The target is a bacterial polyketide cyclase: MNTRELTKAVIDGIMAGKILETFDRYYADEVVMSENGVNPRVGKATNRTYEEQFVNNVQFHGATVGRVLVDGDHSAVEWTFDLTPRGGSRVTQRQVAVQTWKNGKIVREDFYHG

The starting design is a 69-residue minibinder: SDEQRALLDEAVDAIHRLQRAVARGRLSGDERREAERLLSKLKRMEPVGRAMQIAFRAAIRELEKLIRQ

Structure prediction before any mutation:
Amino acid sequence: MNTRELTKAVIDGIMAGKILETFDRYYADEVVMSENGVNPRVGKATNRTYEEQFVNNVQFHGATVGRVLVDGDHSAVEWTFDLTPRGGSRVTQRQVAVQTWKNGKIVREDFYHG
Amino acid sequence: SDEQRALLDEAVDAIHRLQRAVARGRLSGDERREAERLLSKLKRMEPVGRAMQIAFRAAIRELEKLIRQ
């Protein structure tokens, strides 16, 4: 699969609410992930614990995708999420997720939001 | 982190109390100062992980709404 097809597969998994399955299938063992360029988390096992925290502590009501940009081994996806964190109020989260792909797996993902 | 969770728990508890205060009228001076202090603390701390970031975002939005009352 090319980078655009792989990116669509990840989007489809997230849209279906298959967060952990999508993470397990498409993310590399050495993956590095961050929010707003700070506190990078290194490795699939570590990052899986954060994905579990999201699934367990944030109610997912739905999502829409805006622009999807692909250039070489990089992708960027504009997301609008409808979420309620445990104990908090419902929010709309707009973010861009930027991925670097290698050998059909995400080796870096950075989220940017206001 | 334990620090981020403690701050979030304090903020959520305060938000519920302050929402009840606004329902009965408006924030007192002390209540407004509490909201402003918590808002400032949340804005200076960088949450680690998407779940904590979303929780901080929700708390910040609620405090901003309360302060505007």
């Amino acid at each position: 699969m090319n980078t655009r097809e792989l990116t669509k597969a990840v989007i489809d998994g997230i849209m279906a609410g298959k967060i952990l399955e999508t993470f397990d299938r498409y993310y590399a063992d050495e993956v590095v992930m961050s929010e707003n360029g700070v506190n990078p988390r290194v490795g699939k096992a570590t990052n899986r614990t954060y994905e579990e925290q999201f699934v367990n502590n944030v109610q997912f009501h739905g999502a829409t995708v805006g622009r999807v940009l692909v250039d070489g081994d990089h992708s960027a996806v504009e997301w609008t999420f409808d979420l309620t964190p445990r104990g908090g109020s419902r929010v709309t989260q707009r973010q861009v997720a930027v991925q670097t792909w290698k050998n059909g797996k995400i080796v870096r993902e950075d989220f940017y939001h206001g | 982190s334990d620090e981020q969770r403690a701050l979030l728990d304090e903020a959520v508890d305060a938000i519920h109390r302050l929402q009840r205060a606004v329902a009965r009228g408006r924030l007192s001076g002390d209540e407004r100062r509490e909201a402003e202090r918590l808002l400032s603390k949340l804005k200076r701390m960088e949450p680690v992980g998407r779940a904590m970031q979303i929780a901080f975002r929700a708390a910040i939005r609620e405090l901003e709404k309360l302060i505007r009352q």

The site spans a helical stretch of the target carrying Glu51 and Phe54, strands contributing Val58, Leu83 and Gln93, and the loop that follows Pro85. The binder meets it mainly with helix 3. Ile54 sits among the hydrophobic side chains, Arg50 forms a salt bridge with target Glu51, Gln53 and Arg57 hydrogen-bond to target Gln93, and Glu62 to target Ser89. From here on, residues belong to the binder unless marked as the target's. Every structure and binding outcome here is a computational prediction, not a measurement.

The first mutant combines Leu8Trp and Gln53Asp, and the predicted effect on binding is negative. Leu8, on helix 1, has no lasting contact, whereas tryptophan reaches target Pro85, Gly88 and the Arg86 backbone. Asp53 bonds to target His113 but gives up target Gln93, and Glu62 loses target Ser89. These losses may outweigh the new loop contacts, though the two mutations cannot be judged separately.

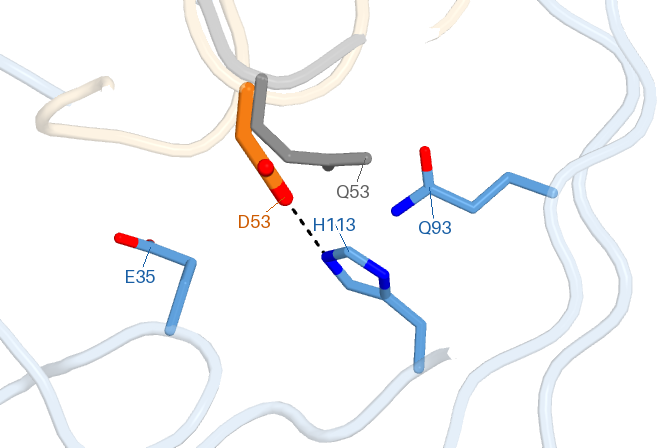
Gln53Asp near target Glu35, Gln93 and His113, with the old side chain gray, the new one orange and target residues blue. These views use one predicted model apiece and draw its polar contacts as dashes; the text counts only contacts that most of the models share.

Relative to the running best, still the starting design, Leu8Trp with Ala51Phe makes a poorer predicted binder. Trp8 lies against target Arg86 and Gly87. On helix 3, Ala51 touches only target Gln53, while phenylalanine also covers target Phe54, Asn57 and Val58. However, Ile54 loses target Val58 and Arg57 loses the backbone of target Gly114, so the added bulk may displace existing interactions.

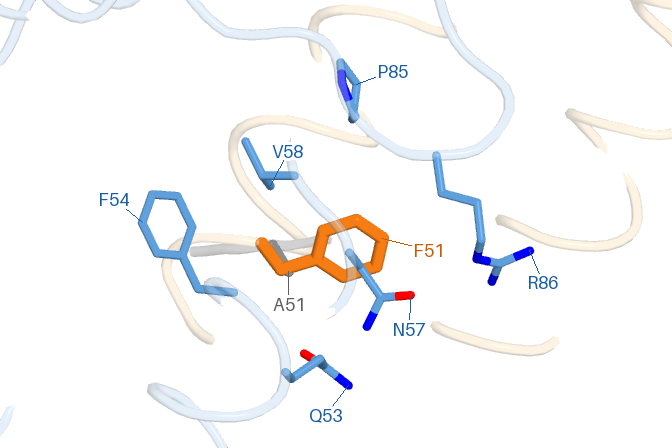
Ala51Phe beside target Gln53, Phe54, Asn57 and Val58.

If the binder undergoes Ala51Phe and Ala58Gly, the complex is expected to form less readily. The ring finds the same partners as in the previous mutant. Ala58 rests its methyl group on target Pro85, whereas glycine only grazes target Ser89 and Val91, and Glu62 stops packing against that serine. Plausibly the ring does not repay the looser fit along the loop.

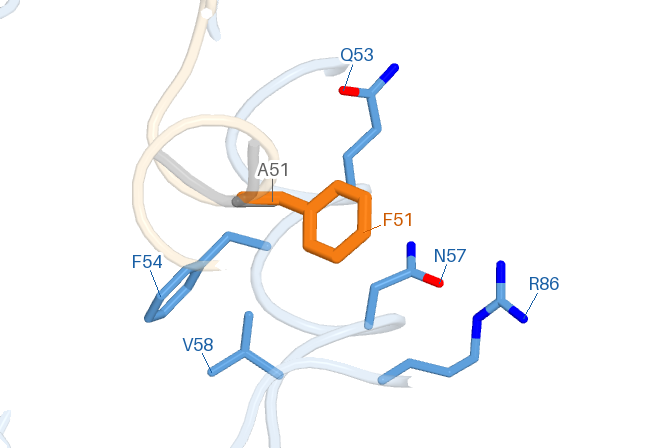
Ala51Phe with target Gln53, Phe54, Asn57, Val58 and Arg86.

Modelling places Val12Thr with Glu62Gln far below the running best. Val12, on helix 1, only brushes target Gly87, while Glu62 hydrogen-bonds to target Ser89. A neutral amide is generally a weaker acceptor than a carboxylate, which may matter, but the mutant cannot be placed reliably, so there are no new contacts to test that idea.

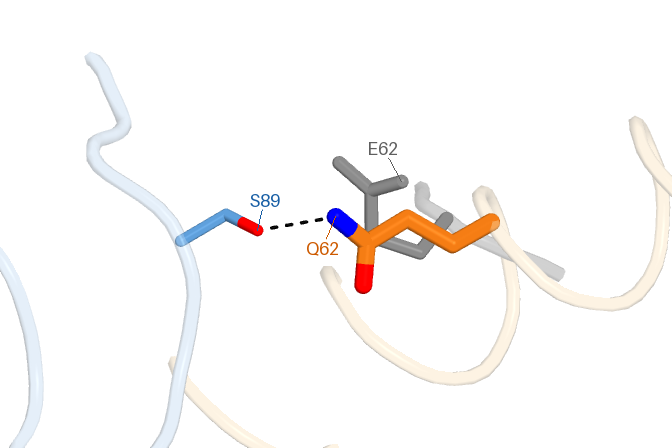
Glu62Gln and target Ser89.

The computed effect of Ala55Tyr with Ala58Gly on binding is positive. Ala55 scarcely reaches target Pro85; tyrosine spreads from helix 3 across target Asn57, Val58 and Pro85. Gly58 trades alanine's packing for a backbone-to-backbone hydrogen bond with target Ser89. The pose shifts, bringing Arg50 to target Glu35 and His113 and taking Val48 off target Asn39 and Tyr50. Glycine makes no such bond when paired with Phe51 alone, so I suspect the tyrosine helps seat the helix where a missing side chain becomes useful. This mutant becomes the running best.

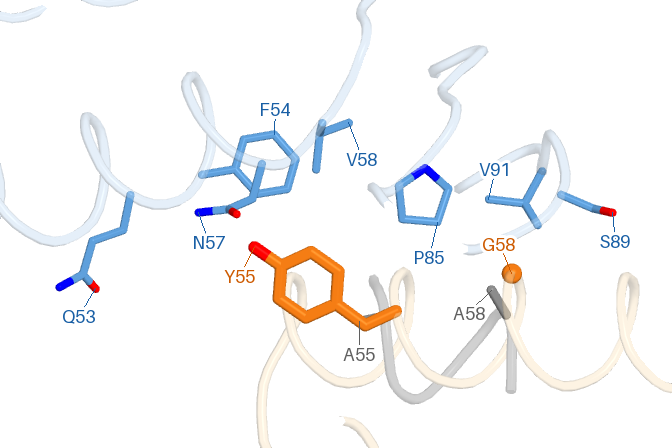
Ala55Tyr and Ala58Gly among target Asn57, Val58, Pro85 and Ser89.

Against this new running best, Arg50Gln gives a poorer binder in the prediction. Glutamine keeps the backbone hydrogen bond with target Glu35 and adds a bond to target Gln95, but the salt bridge to target Glu51 and the contact with target Phe111 disappear. This acidic corner appears to prefer a long, positive side chain.

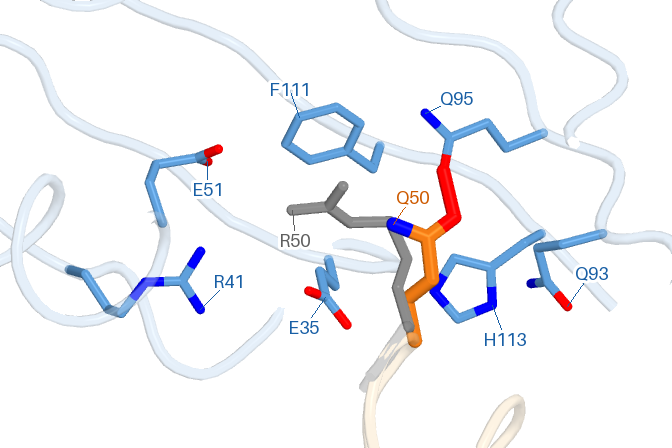
Arg50Gln near target Glu35, Glu51, Gln95 and Phe111.

With Tyr55His and Lys65His, the complex is predicted to form far less readily. Tyr55 covers target Asn57, Val58 and Pro85, whereas Lys65, farther along helix 3, hardly meets target Ser89. The smaller, more polar ring at 55 is therefore the likelier culprit, but no dependable pose emerges and neither mutation is tested alone.

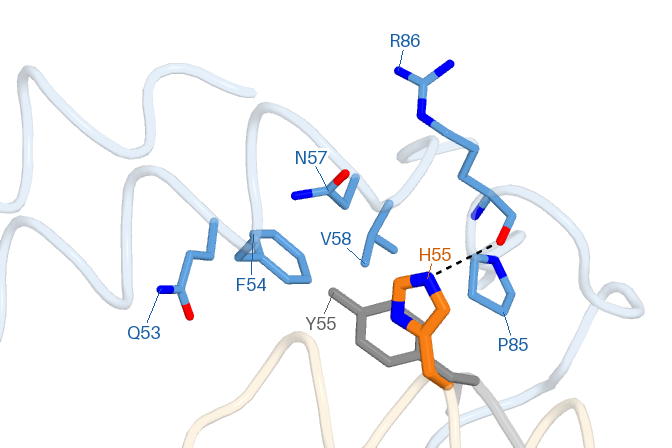
Tyr55His with target Phe54, Asn57, Val58 and Pro85.

The calculation puts Val12Leu with Glu62Ile far below the running best. Both positions face the target loop: Val12 rests on target Gly87, and Glu62 lies against target Gly88 while hydrogen-bonding to target Ser89. An isoleucine side chain cannot hydrogen-bond, and leucine may crowd the loop. Both explanations remain conjecture, since the mutant's placement is uncertain.

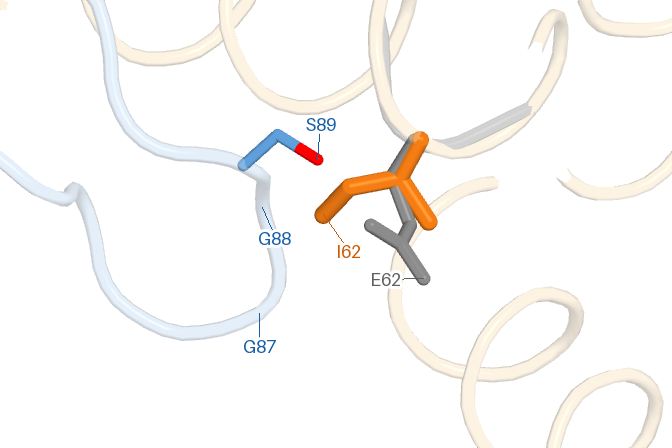
Glu62Ile, laid onto the earlier design's pose, beside target Gly87, Gly88 and Ser89.

The predicted effect of Gly58Thr on binding is strongly negative. Gly58 brings the main chain of helix 3 close enough to bond with that of target Ser89, and with threonine no convincing arrangement is found. A branched side chain probably has no room at such a close approach.

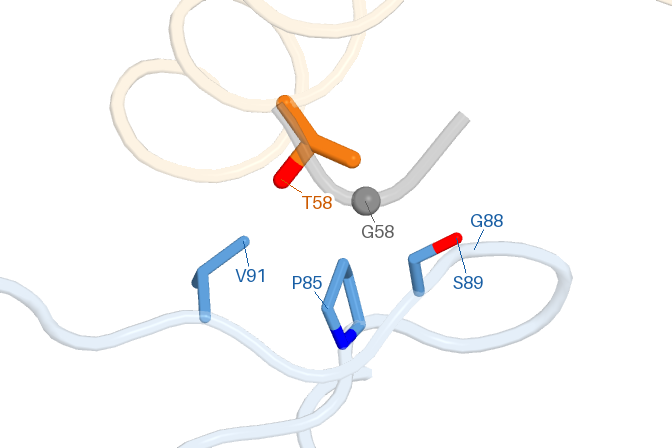
Gly58Thr with target Pro85, Gly88, Ser89 and Val91.

Relative to the running best, Gln19Arg, Ala51Phe and Arg57Lys together make a better predicted binder. Arg19, on helix 1, just reaches target Gly87 and Gly88, where glutamine has no regular partner. Lys57 preserves the bond to target Gln93 and adds packing on target Val91 and a bond to the backbone of target Thr92. Phe51 extends alanine's contact with target Phe54 to target Tyr50 and Glu51. That is a different seat from the one it takes in the earlier mutants and may suit it better, although the credit cannot be divided. All three mutations are carried forward.

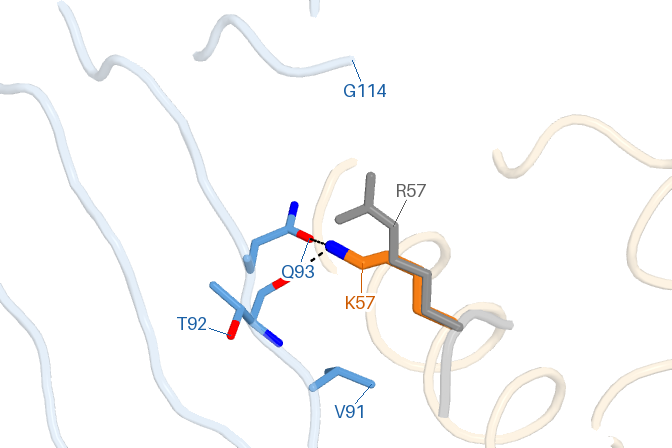
Arg57Lys beside target Val91, Thr92, Gln93 and Gly114.

If the binder takes on Val48Asn, Lys57Gln and Gly58Gln, the complex is expected to form much less readily. Val48, in the loop before helix 3, only skims target Asn39, but Lys57 holds the target strand and Gly58 the backbone of target Ser89. The mutant has no trustworthy pose. Crowding at 58 would agree with the threonine result, though losing the lysine may contribute.

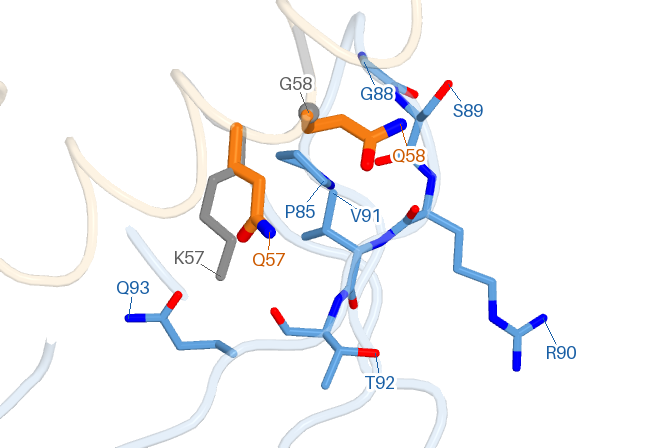
Gly58Gln and Lys57Gln, laid onto the earlier design's pose, near target Ser89, Val91, Thr92 and Gln93.

Arg19Ser with Glu62Gln is computed to fall below the running best. Serine loses arginine's light touch on the target loop. Gln62 retains target Gly88 and a hydrogen bond to target Ser89, but loses the additional backbone-mediated bond to that serine. Again glutamate looks preferable, although this mutation also comes with a companion.

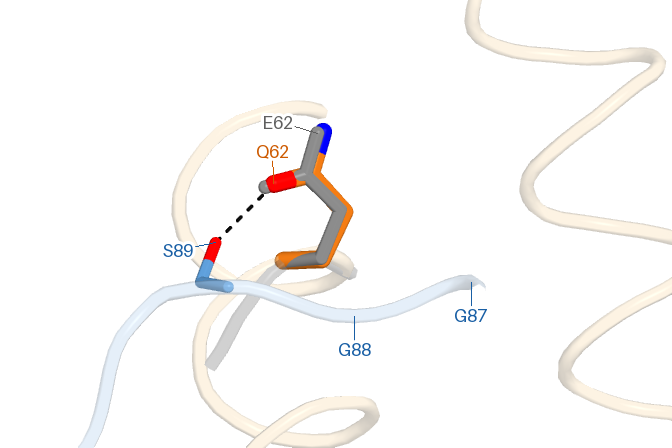
Glu62Gln beside target Gly87, Gly88 and Ser89.

The modelled effect of Arg24Ala on binding is neutral. Neither side chain at this helix 1 position keeps contact with the target, which presumably explains the indifference. The running best retains Arg24.

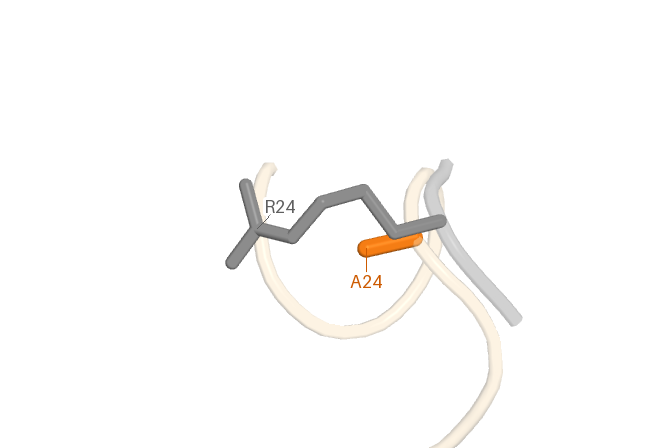
Arg24Ala, with no target residue close enough to be drawn.

Compared with the running best, Gln53Tyr yields a poorer predicted binder. Glutamine hydrogen-bonds to target Gln93, His113 and the Gly114 backbone. Tyrosine merely leans on the latter two and bonds instead to target Asn36, while Arg50 loses its backbone bond with target Glu35. A compact amide, able to donate and accept through separate atoms, seems the better match for these polar partners.

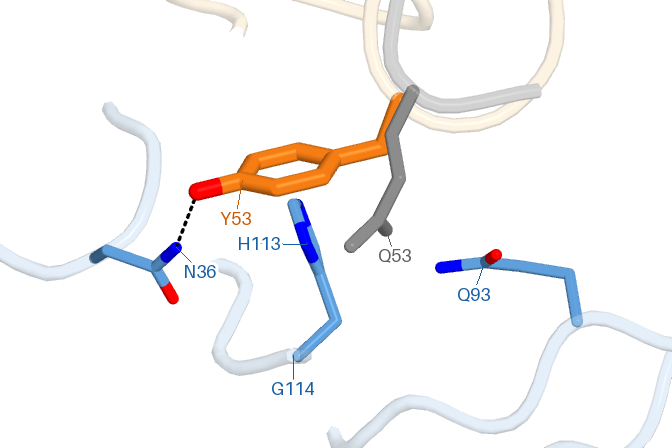
Gln53Tyr among target Asn36, Gln93, His113 and Gly114.

After Phe51Trp and Ile54Val, the complex is predicted to form about as readily as before. Trp51 keeps target Tyr50 and Phe54 while losing target Glu51, and Val54 meets target Leu83, Pro85 and Gln93 just as isoleucine does. Either both positions tolerate a modest change in size or the effects cancel. Neither mutation is kept.

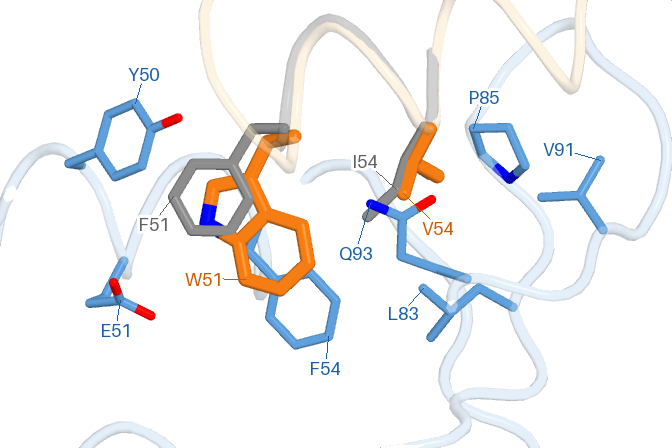
Ile54Val and Phe51Trp with target Tyr50, Phe54, Leu83, Pro85 and Gln93.

Modelling places Leu8Trp, on its own, above the running best, and it is kept. Where leucine has no consistent partner, the indole packs against target Asn57 and Arg86. Asp9 gains a salt bridge to that arginine, Val12 packs against it, and Arg19 bonds to the backbone of target Gly87, although Tyr55 loses target Pro85. The tryptophan apparently recruits helix 1 as a second binding surface. Its two earlier setbacks may reflect the accompanying mutations or the earlier pose.

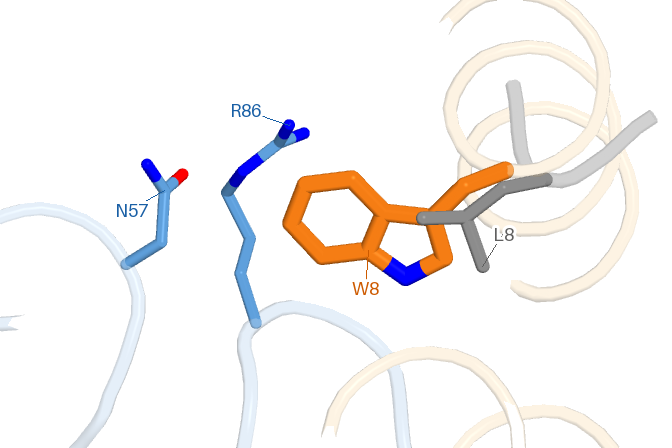
Leu8Trp beside target Asn57 and Arg86.

The best design overall carries Leu8Trp, Gln19Arg, Ala51Phe, Ala55Tyr, Arg57Lys and Ala58Gly. Its interface is modelled with confidence, and it is predicted to bind far better than the start. Its sequence is: SDEQRALWDEAVDAIHRLRRAVARGRLSGDERREAERLLSKLKRMEPVGRFMQIYFKGAIRELEKLIRQ

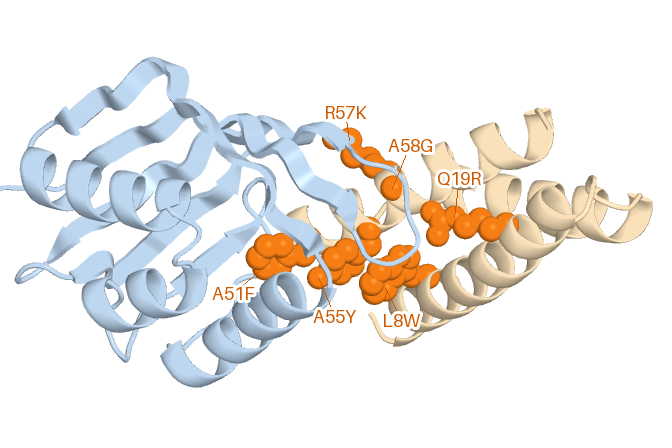
The whole final complex, target pale blue and binder pale orange, with side chains that differ from the start as orange spheres.

For this target, the predictions favor a helix with a hydrophobic middle and polar anchors on either side. The middle takes an aromatic ring at 51 against target Tyr50 and Phe54, a branched aliphatic residue at 54 against target Leu83 and Pro85, and tyrosine at 55 against target Asn57 and Val58. Single mutations support arginine at 50 for the target's acidic corner, glutamine at 53 for target Gln93 and His113, and glycine at 58 for the backbone approach to target Ser89. The evidence for 51, 54 and 55, and for lysine at 57 and glutamate at 62, comes only from combined mutations. With helix 3 seated this way, the predictions also favor tryptophan at 8, joined by Asp9, Val12 and Arg19 around target Arg86 and Gly87.

They argue against removing the charge at 50, putting tyrosine or possibly aspartate at 53, and adding bulk at 58, and more tentatively against histidine at 55 or replacing Glu62. Large rings fare best where they add packing while leaving the existing hydrogen bonds in place.